# Side-chain replacements in a minibinder against a bacterial cupin

The target is a bacterial Cupin 2 conserved barrel domain-containing protein, possibly a single domain of it, and the binder is an 83-residue minibinder.

Target sequence: MAKMKYSKYFLHELPEEQRKKGFGRMPSMVAYTDNDIIEGSKYFSVMLMGEEATKGPGHGPHIHQDPELLVALGTDPSNPRDLGADMEMCMGPEMESHIITESTMIWVPAKFVHAPFRILKVRRPFLFIQCQYAPKLTETALKKLVSEELRDKMIFINADGKQKE

Starting binder sequence: GNVIQLEDPSGAVLQIAPPESTGLIYILLLKEEGDNDMEIAALKKISKKDKEANIKALESVKPYLTEETFEKALEFLLEILSQ

The two are predicted to dock like this:
Amino acid sequence: MAKMKYSKYFLHELPEEQRKKGFGRMPSMVAYTDNDIIEGSKYFSVMLMGEEATKGPGHGPHIHQDPELLVALGTDPSNPRDLGADMEMCMGPEMESHIITESTMIWVPAKFVHAPFRILKVRRPFLFIQCQYAPKLTETALKKLVSEELRDKMIFINADGKQKE
Amino acid sequence: GNVIQLEDPSGAVLQIAPPESTGLIYILLLKEEGDNDMEIAALKKISKKDKEANIKALESVKPYLTEETFEKALEFLLEILSQ
């Protein structure tokens, strides 16, 4: 049986690692790629943010090695400009708080401090899209930017960006 | 005013946030700690009104920076303090 020669450019399922992760209090992963999954692609993920996302502790301050484009995208077909949620993104070392209620794109320069990031209210599930201008996700947690009390209540992630051979 | 971000040739990253909404100047120095990893080497939050303390805070991170990067940071800080 001949395989379709361009099938390698299509990702119809979540990669195995992402499929193994549970939904607990985490948002649902909808799509995911990086250079190890589709050669030549950048880190790119799509999450469906429902009401359960409001119960999480929030994502703590961090940086990435490369620029990041974030998109919060409403799903109301009659009014896609309405995010259907209240989302907080903090920017800079001073944690300048931005409350987002409309479909919004956020530019994060390379190595620029951002977060805490939290979902405050959800009236309608929305899509949160992350693209790093890198073949693999990098992330450095900056726990010392928040009090010791908050460190135990927030999510901190470290990712070294190492590609598989 | 906007946060200034300076990337030193050593890999260190300095961010200075002006005091507009808080009255405090934030000085954050990030140092490289291996492949694609960094750590906070300094974090200072100082009232704009205390010019000497702000200059001393920036001087305290000078060992992490080349002279060129430090001079650019100092010029920016002095401009903020003069406003």

The binder presents four strands and a loop to the site. Strands 1 and 2 meet target Ala110, Lys111 and Phe112, while strand 3 covers target Pro93, Glu94, Ile63 and Leu142. The loop and strand 4 reach target Gln65, Asp160 and the stretch from Thr138 to Leu145.

All structures and effects on binding described here are computational predictions, not experimental measurements. Each mutant is built on and compared with the incumbent, the design with the best computed outcome up to that point. Residues belong to the binder unless assigned to the target.

## Strands 3 and 4 and the Ala110–Phe112 loop of the target

Tyr26Arg + Leu30Ile is strongly disfavored by the calculation. In the starting design these strand 3 residues lie against the target, Tyr26 on its Pro93 and Glu94, and Leu30 on its Ile63 and Leu142. The mutant cannot be placed reliably. Loss of the ring or altered branching could be responsible, but the two are not separated.

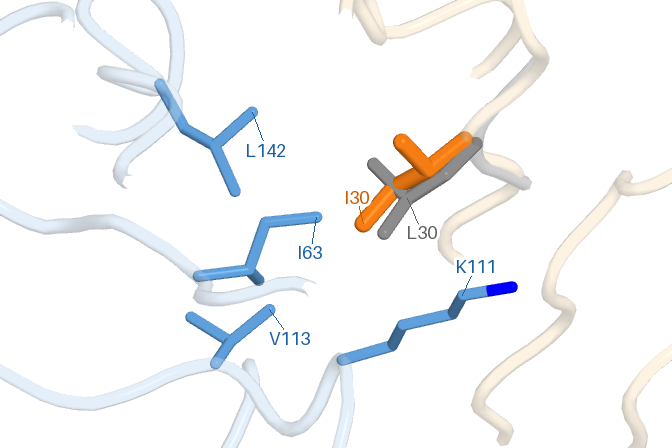
Leu30Ile, with the old side chain in gray, the new one in orange, and target Ile63, Lys111, Val113 and Leu142 in blue. Dashes in these pictures mark polar contacts in a single prediction; a bond that most other predictions lack is treated as absent in the text.

The calculation disfavors Asp37Asn + Ile40Glu, on strand 4. The hydrogen bond from Asp37 to target Thr140 gives way to a glancing contact. Ile40 rests on target Leu142, Lys144 and Leu145, whereas Glu40 here retains only the lysine. Either loss may contribute, and a new contact between Val3 and target Pro93 does not appear to compensate.

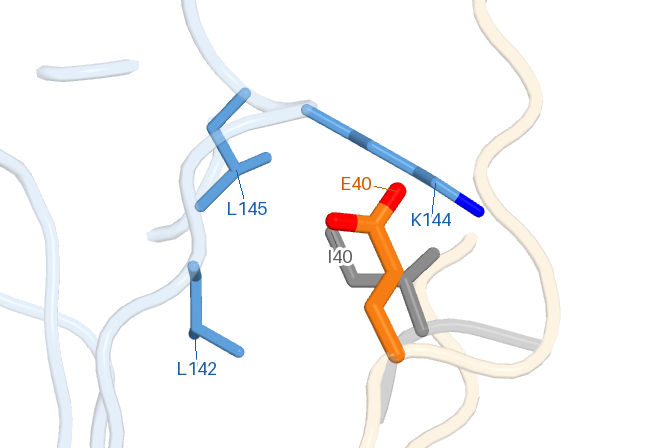
Ile40Glu beside target Leu142, Lys144 and Leu145.

Gln5Ser + Ala17Arg is heavily disfavored. Gln5, on strand 1, hydrogen-bonds to the backbone of target Ala110, and Ala17, on strand 2, grazes target Pro93 and Glu94. No dependable complex emerges, so it is only an inference that serine is too short or arginine too bulky.

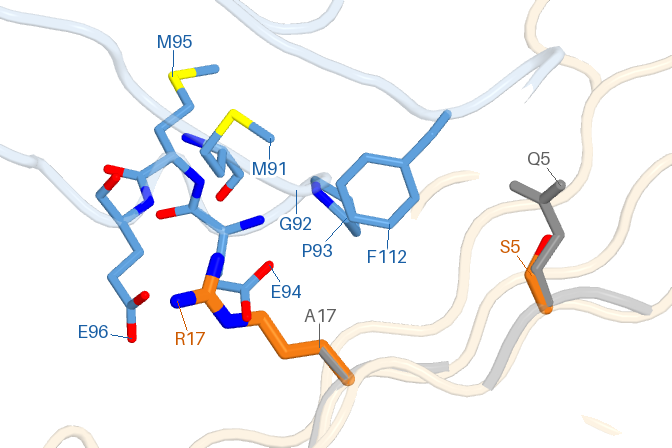
Ala17Arg + Gln5Ser laid onto the earlier pose, with target Met91 to Glu96 and Phe112.

Ile40Phe alone is disfavored by a wide margin. The isoleucine's contacts with target Leu142, Lys144 and Leu145 have no clear counterpart, because the mutant's placement is uncertain. Phenylalanine is also hydrophobic, which suggests that its size or rigid shape is the difficulty.

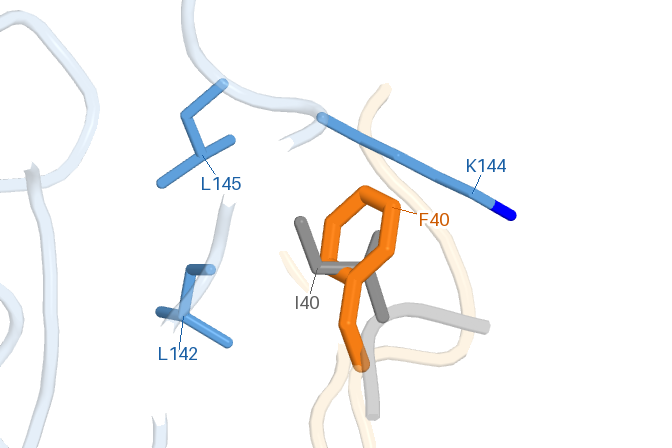
Ile40Phe with target Leu142, Lys144 and Leu145.

Val3Pro + Ala17Met is disfavored. Methionine reaches further than alanine and settles against target Pro93, Glu94 and Phe112, but position 3 loses its hold on target Phe112. Proline also lacks the backbone NH used in strand pairing, so a cost on strand 1 may outweigh the added contacts.

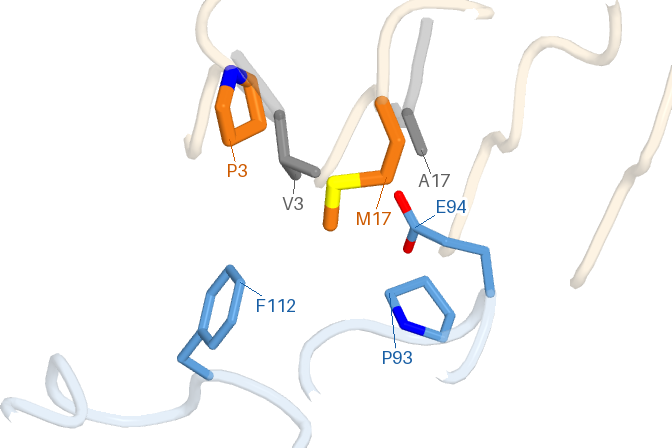
Ala17Met + Val3Pro near target Pro93, Glu94 and Phe112.

With Gln5Asn, the calculation again favors the incumbent. The shorter amide keeps the hydrogen bond to the backbone of target Ala110. Both Asn5 and Gln15 gain contact with target Phe112, and Asp35 forms a salt bridge with target Lys162. These contacts do not explain the result.

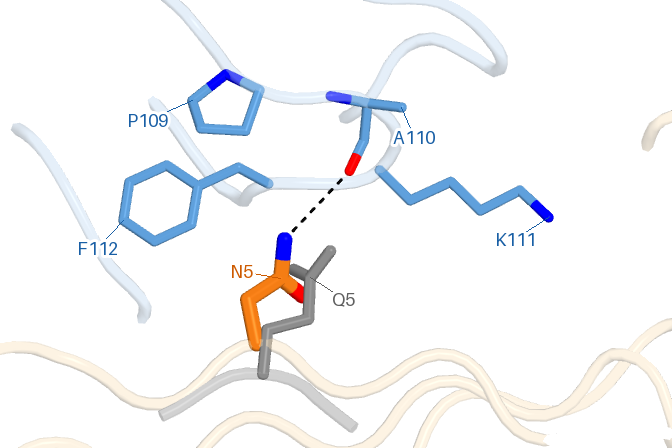
Gln5Asn beside target Pro109 to Phe112.

## The surface around target Pro93

Asp37Asn + Leu43Tyr is strongly favored and becomes the incumbent. On strand 4, Asn37 preserves the hydrogen bond to target Thr140. Leu43 meets only target Leu145, while Tyr43 keeps that contact, lies against target Pro93 and hydrogen-bonds to its backbone. Gln15 also gains target Phe112. Tyrosine, with a nonpolar ring and a polar tip, is the likelier source of the gain, although it is not tested alone.

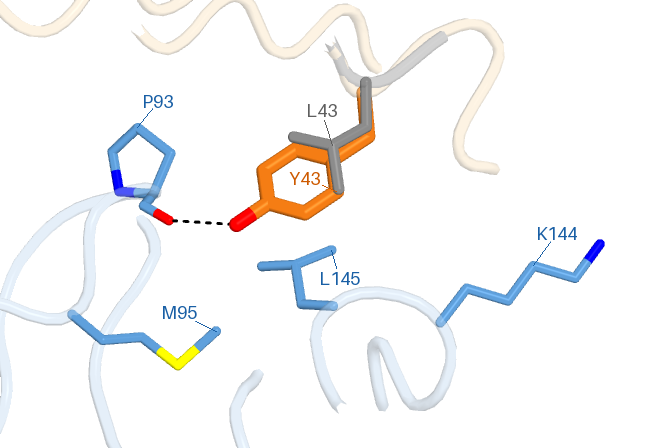
Leu43Tyr among target Pro93, Met95, Lys144 and Leu145.

The calculation strongly disfavors Gln15Ile, on strand 2. Glutamine contacts target Pro93 and Phe112 and hydrogen-bonds to the backbone of target Lys111. Isoleucine cannot make that bond and only brushes the surface. The binder shifts, with Val3 and Gln5 changing partners and Tyr26 leaving target Pro93, which suggests that Gln15 helps set the alignment.

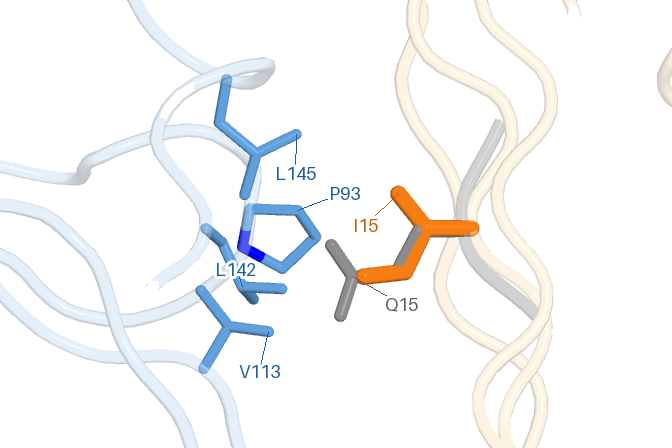
Gln15Ile, with the old binder laid onto the new pose, near target Pro93, Val113, Leu142 and Leu145.

Leu28Met + Asn37Thr is disfavored. On strand 3, Met28 keeps the leucine's contacts with target Pro93 and Val113 and adds target Leu145. Thr37, whose polar group has less reach, loses the hydrogen bond to target Thr140. That loss is a plausible cause, though the flexibility of methionine may also carry a cost.

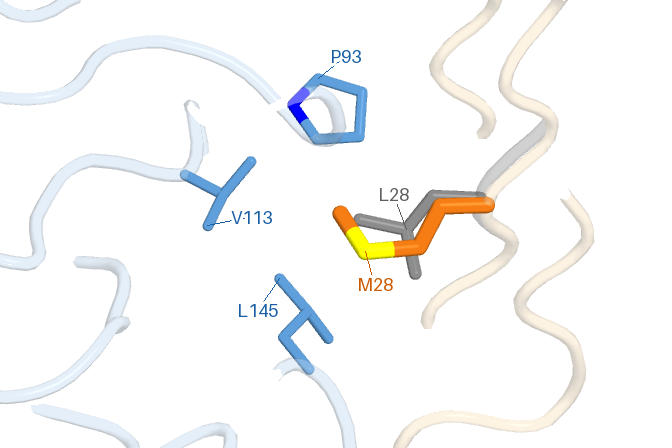
Leu28Met with target Pro93, Val113 and Leu145.

Pro18Ser is favored by the calculation and carried forward. Neither residue at this strand 2 position makes lasting contact with the target, but its neighbors now do: Ala17 with target Pro93, and Pro19 with target Glu94. The effect is probably indirect, with a less constrained backbone letting the strand settle.

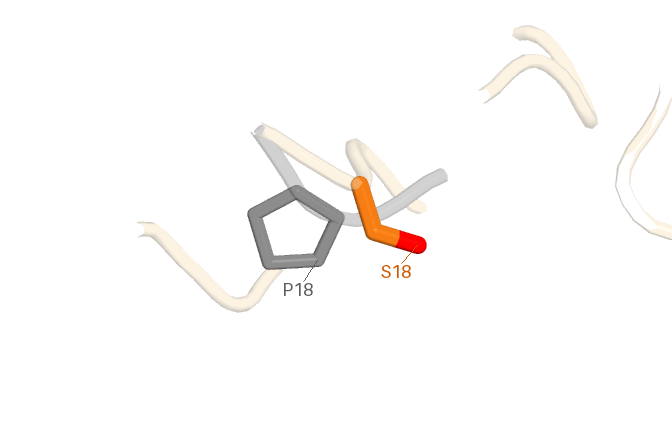
Pro18Ser, with no target residue close enough to be drawn.

Leu28Tyr is strongly disfavored. In the incumbent, Leu28 sits in a nonpolar patch formed by target Pro93, Val113 and Leu145. The mutant has no trustworthy binding geometry, perhaps because the patch cannot accommodate a large ring bearing a hydroxyl.

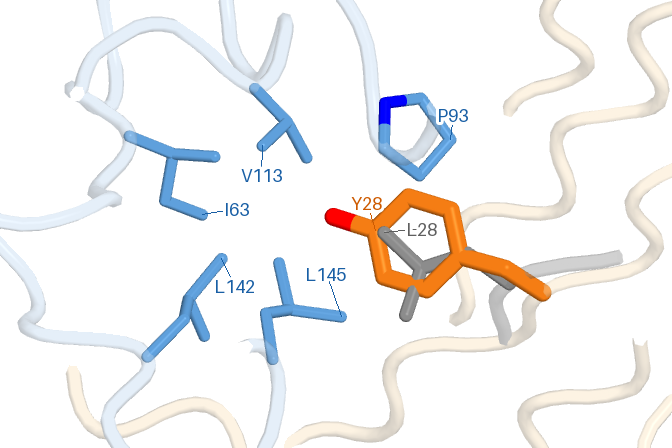
Leu28Tyr among target Ile63, Pro93, Val113, Leu142 and Leu145.

For Leu28Ala + Tyr43Val, the calculation heavily favors the incumbent. Both original residues cover target Pro93 and Leu145, and Tyr43 supplies a hydrogen bond that valine cannot. The mutant's position is unresolved, but shortening both side chains would be expected to leave this surface poorly filled.

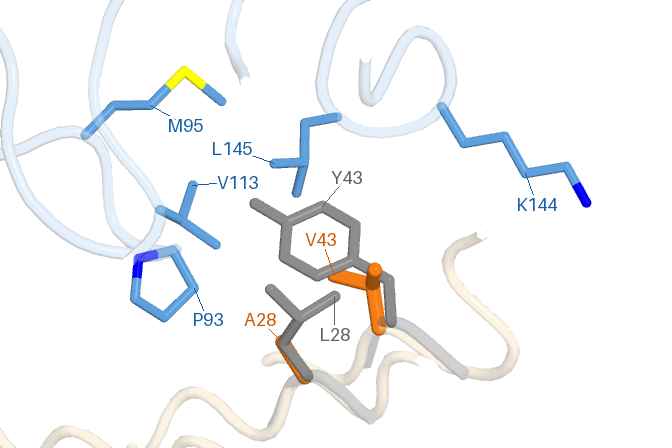
Tyr43Val + Leu28Ala with target Pro93, Met95, Val113, Lys144 and Leu145.

Leu28Asp is likewise strongly disfavored, and no reliable complex is obtained. A carboxylate in place of leucine would have to shed water against target Pro93, Val113 and Leu145, whose side chains offer no polar partner. Taken together, the variants at position 28 point to a medium-sized, nonpolar residue.

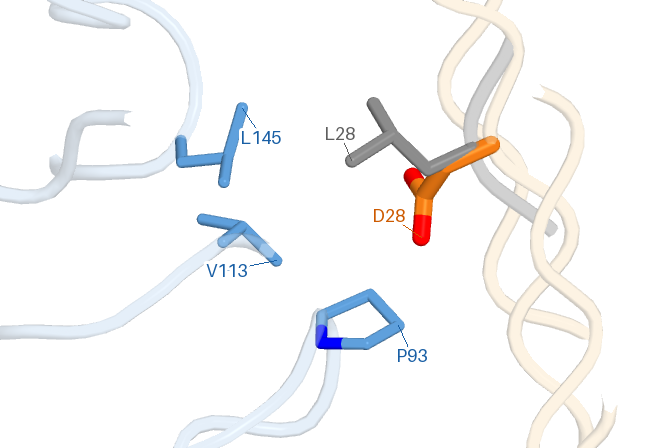
Leu28Asp laid onto the earlier pose, with target Pro93, Val113 and Leu145.

## The flanks at target Lys111, Glu94 and Lys144

The strand 2 pair Val13Ala + Gln15Asn is disfavored. Ala13 still meets target Lys111, and Glu7 adds contact with that lysine. Asn15 retains target Pro93 but loses target Phe112 and the bond to the backbone of target Lys111. An amide one methylene shorter probably falls short, though a contribution from Ala13 is not excluded.

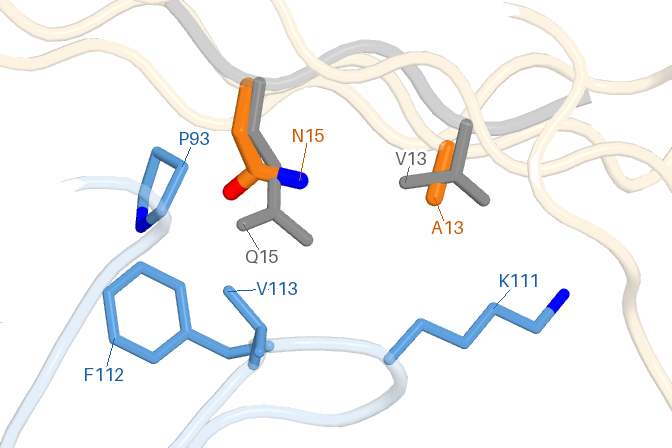
Gln15Asn + Val13Ala near target Pro93, Lys111, Phe112 and Val113.

The calculation favors Pro19Ser + Ile40Glu, and both replacements enter the incumbent. Ser19, on strand 2, contacts target Glu94 as the proline does. Glu40 gives up target Leu142 but keeps target Lys144 and Leu145, so the contacts show no obvious gain. A freer backbone or attraction to the lysine may help, although no salt bridge appears. Ile40Glu also occurs in an earlier, disfavored pair, and its own effect remains uncertain.

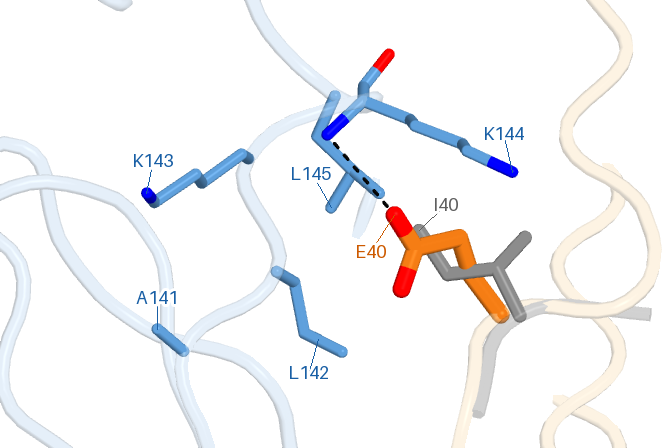
Ile40Glu alongside target Ala141 to Leu145.

Asn36Phe + Glu40Asp is disfavored. In the loop, Asn36 lies against target Gln65 and Thr138 and hydrogen-bonds to the backbone of target Asp160, whereas Phe36 merely rests on that aspartate. The shorter Asp40 loses target Lys144 and Leu145, and Met38 loses target Lys111. Both the missing amide and the reduced reach could matter.

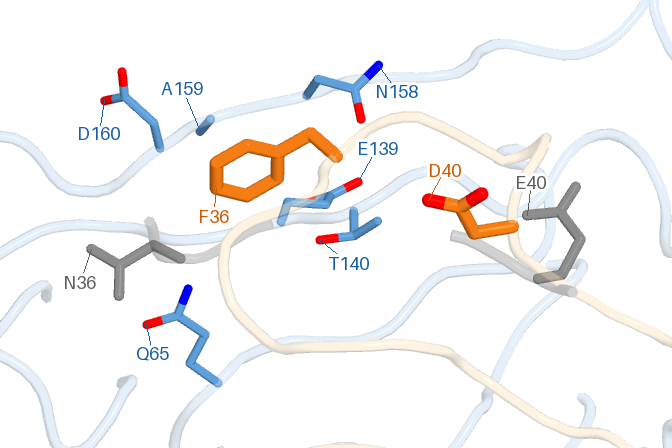
Asn36Phe + Glu40Asp, with the old binder laid onto the new pose, near target Gln65, Thr140 and Asp160.

Glu7Ala + Leu30Tyr is disfavored by a large margin. Alanine removes the salt bridge from strand 1 to target Lys111. Tyr30 keeps target Ile63 and Leu142 and bonds to the lysine's backbone, while Glu32 takes over the salt bridge. However, the binder moves, parting Val13 from target Lys111 and Asn36 from target Thr138 and Asp160. The new interactions apparently do not repay that displacement.

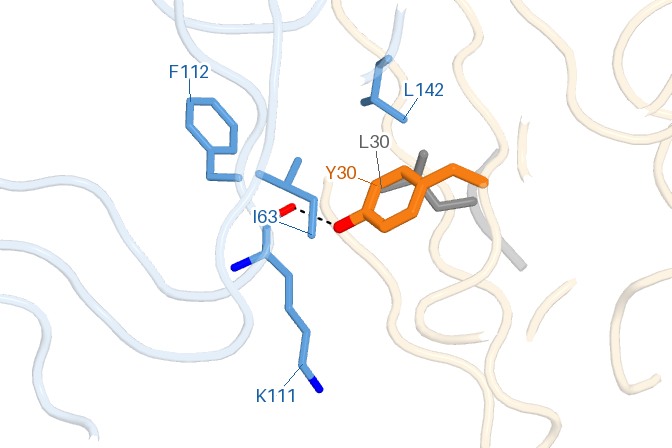
Leu30Tyr with target Ile63, Lys111, Phe112 and Leu142.

The calculation strongly disfavors Tyr26Arg + Tyr43Val. Arg26 stays on target Pro93 and Glu94 and adds hydrogen bonds to the backbones of target Pro93 and Leu145. Val43 contacts target Lys144 and Leu145 but loses the packing and hydrogen bond at target Pro93. Leu28, Leu30 and Met38 lose target Val113, Leu142 and Lys111, respectively, suggesting that one or both rings support the surrounding packing.

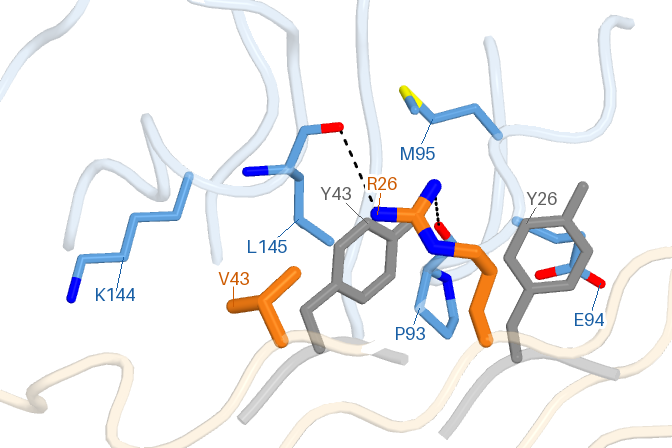
Tyr26Arg + Tyr43Val with target Pro93, Glu94, Met95, Lys144 and Leu145.

## The interface as a whole

The best design carries Pro18Ser + Pro19Ser + Asp37Asn + Ile40Glu + Leu43Tyr. It is strongly favored over the starting binder, and its interface is predicted with confidence.

Final binder sequence: GNVIQLEDPSGAVLQIASSESTGLIYILLLKEEGDNNMEEAAYKKISKKDKEANIKALESVKPYLTEETFEKALEFLLEILSQ

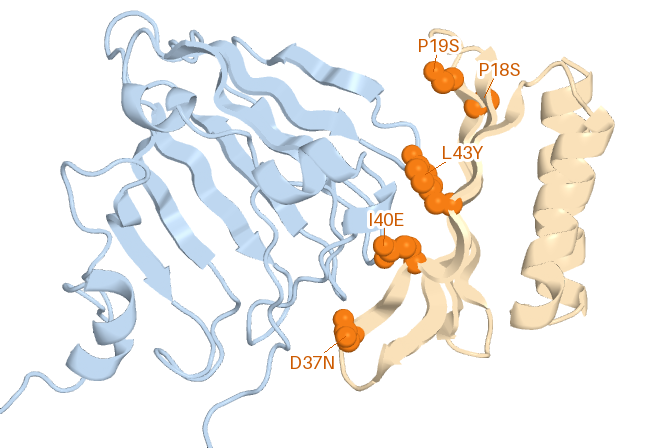
The final complex, with the target in pale blue, the binder in pale orange and the side chains that differ from the start as orange spheres.

The predictions favor a closely fitted nonpolar center, with Leu28 on target Pro93, Val113 and Leu145, and Leu30 and Met38 on target Ile63. Tyrosines at 26 and 43 both cover target Pro93, and Tyr43 also bonds to its backbone.

Around this center, they favor polar side chains of suitable reach: glutamines at 5 and 15 for the target backbone between Ala110 and Val113, Asn36 for the backbone of target Asp160, and a hydrogen-bonding partner at 37 for target Thr140. Val3 covers target Phe112, Glu7 pairs with target Lys111, and glutamate is accommodated at 40 beside target Lys144. Serine is preferred to proline at 18, and possibly at 19.

The predictions argue against aromatic bulk at 28 or 40, negative charge at 28, a shorter amide at 5 and isoleucine at 15. On the evidence of paired replacements only, they also discourage removing either tyrosine. Added contacts are an unreliable guide, since several disfavored mutants gain them.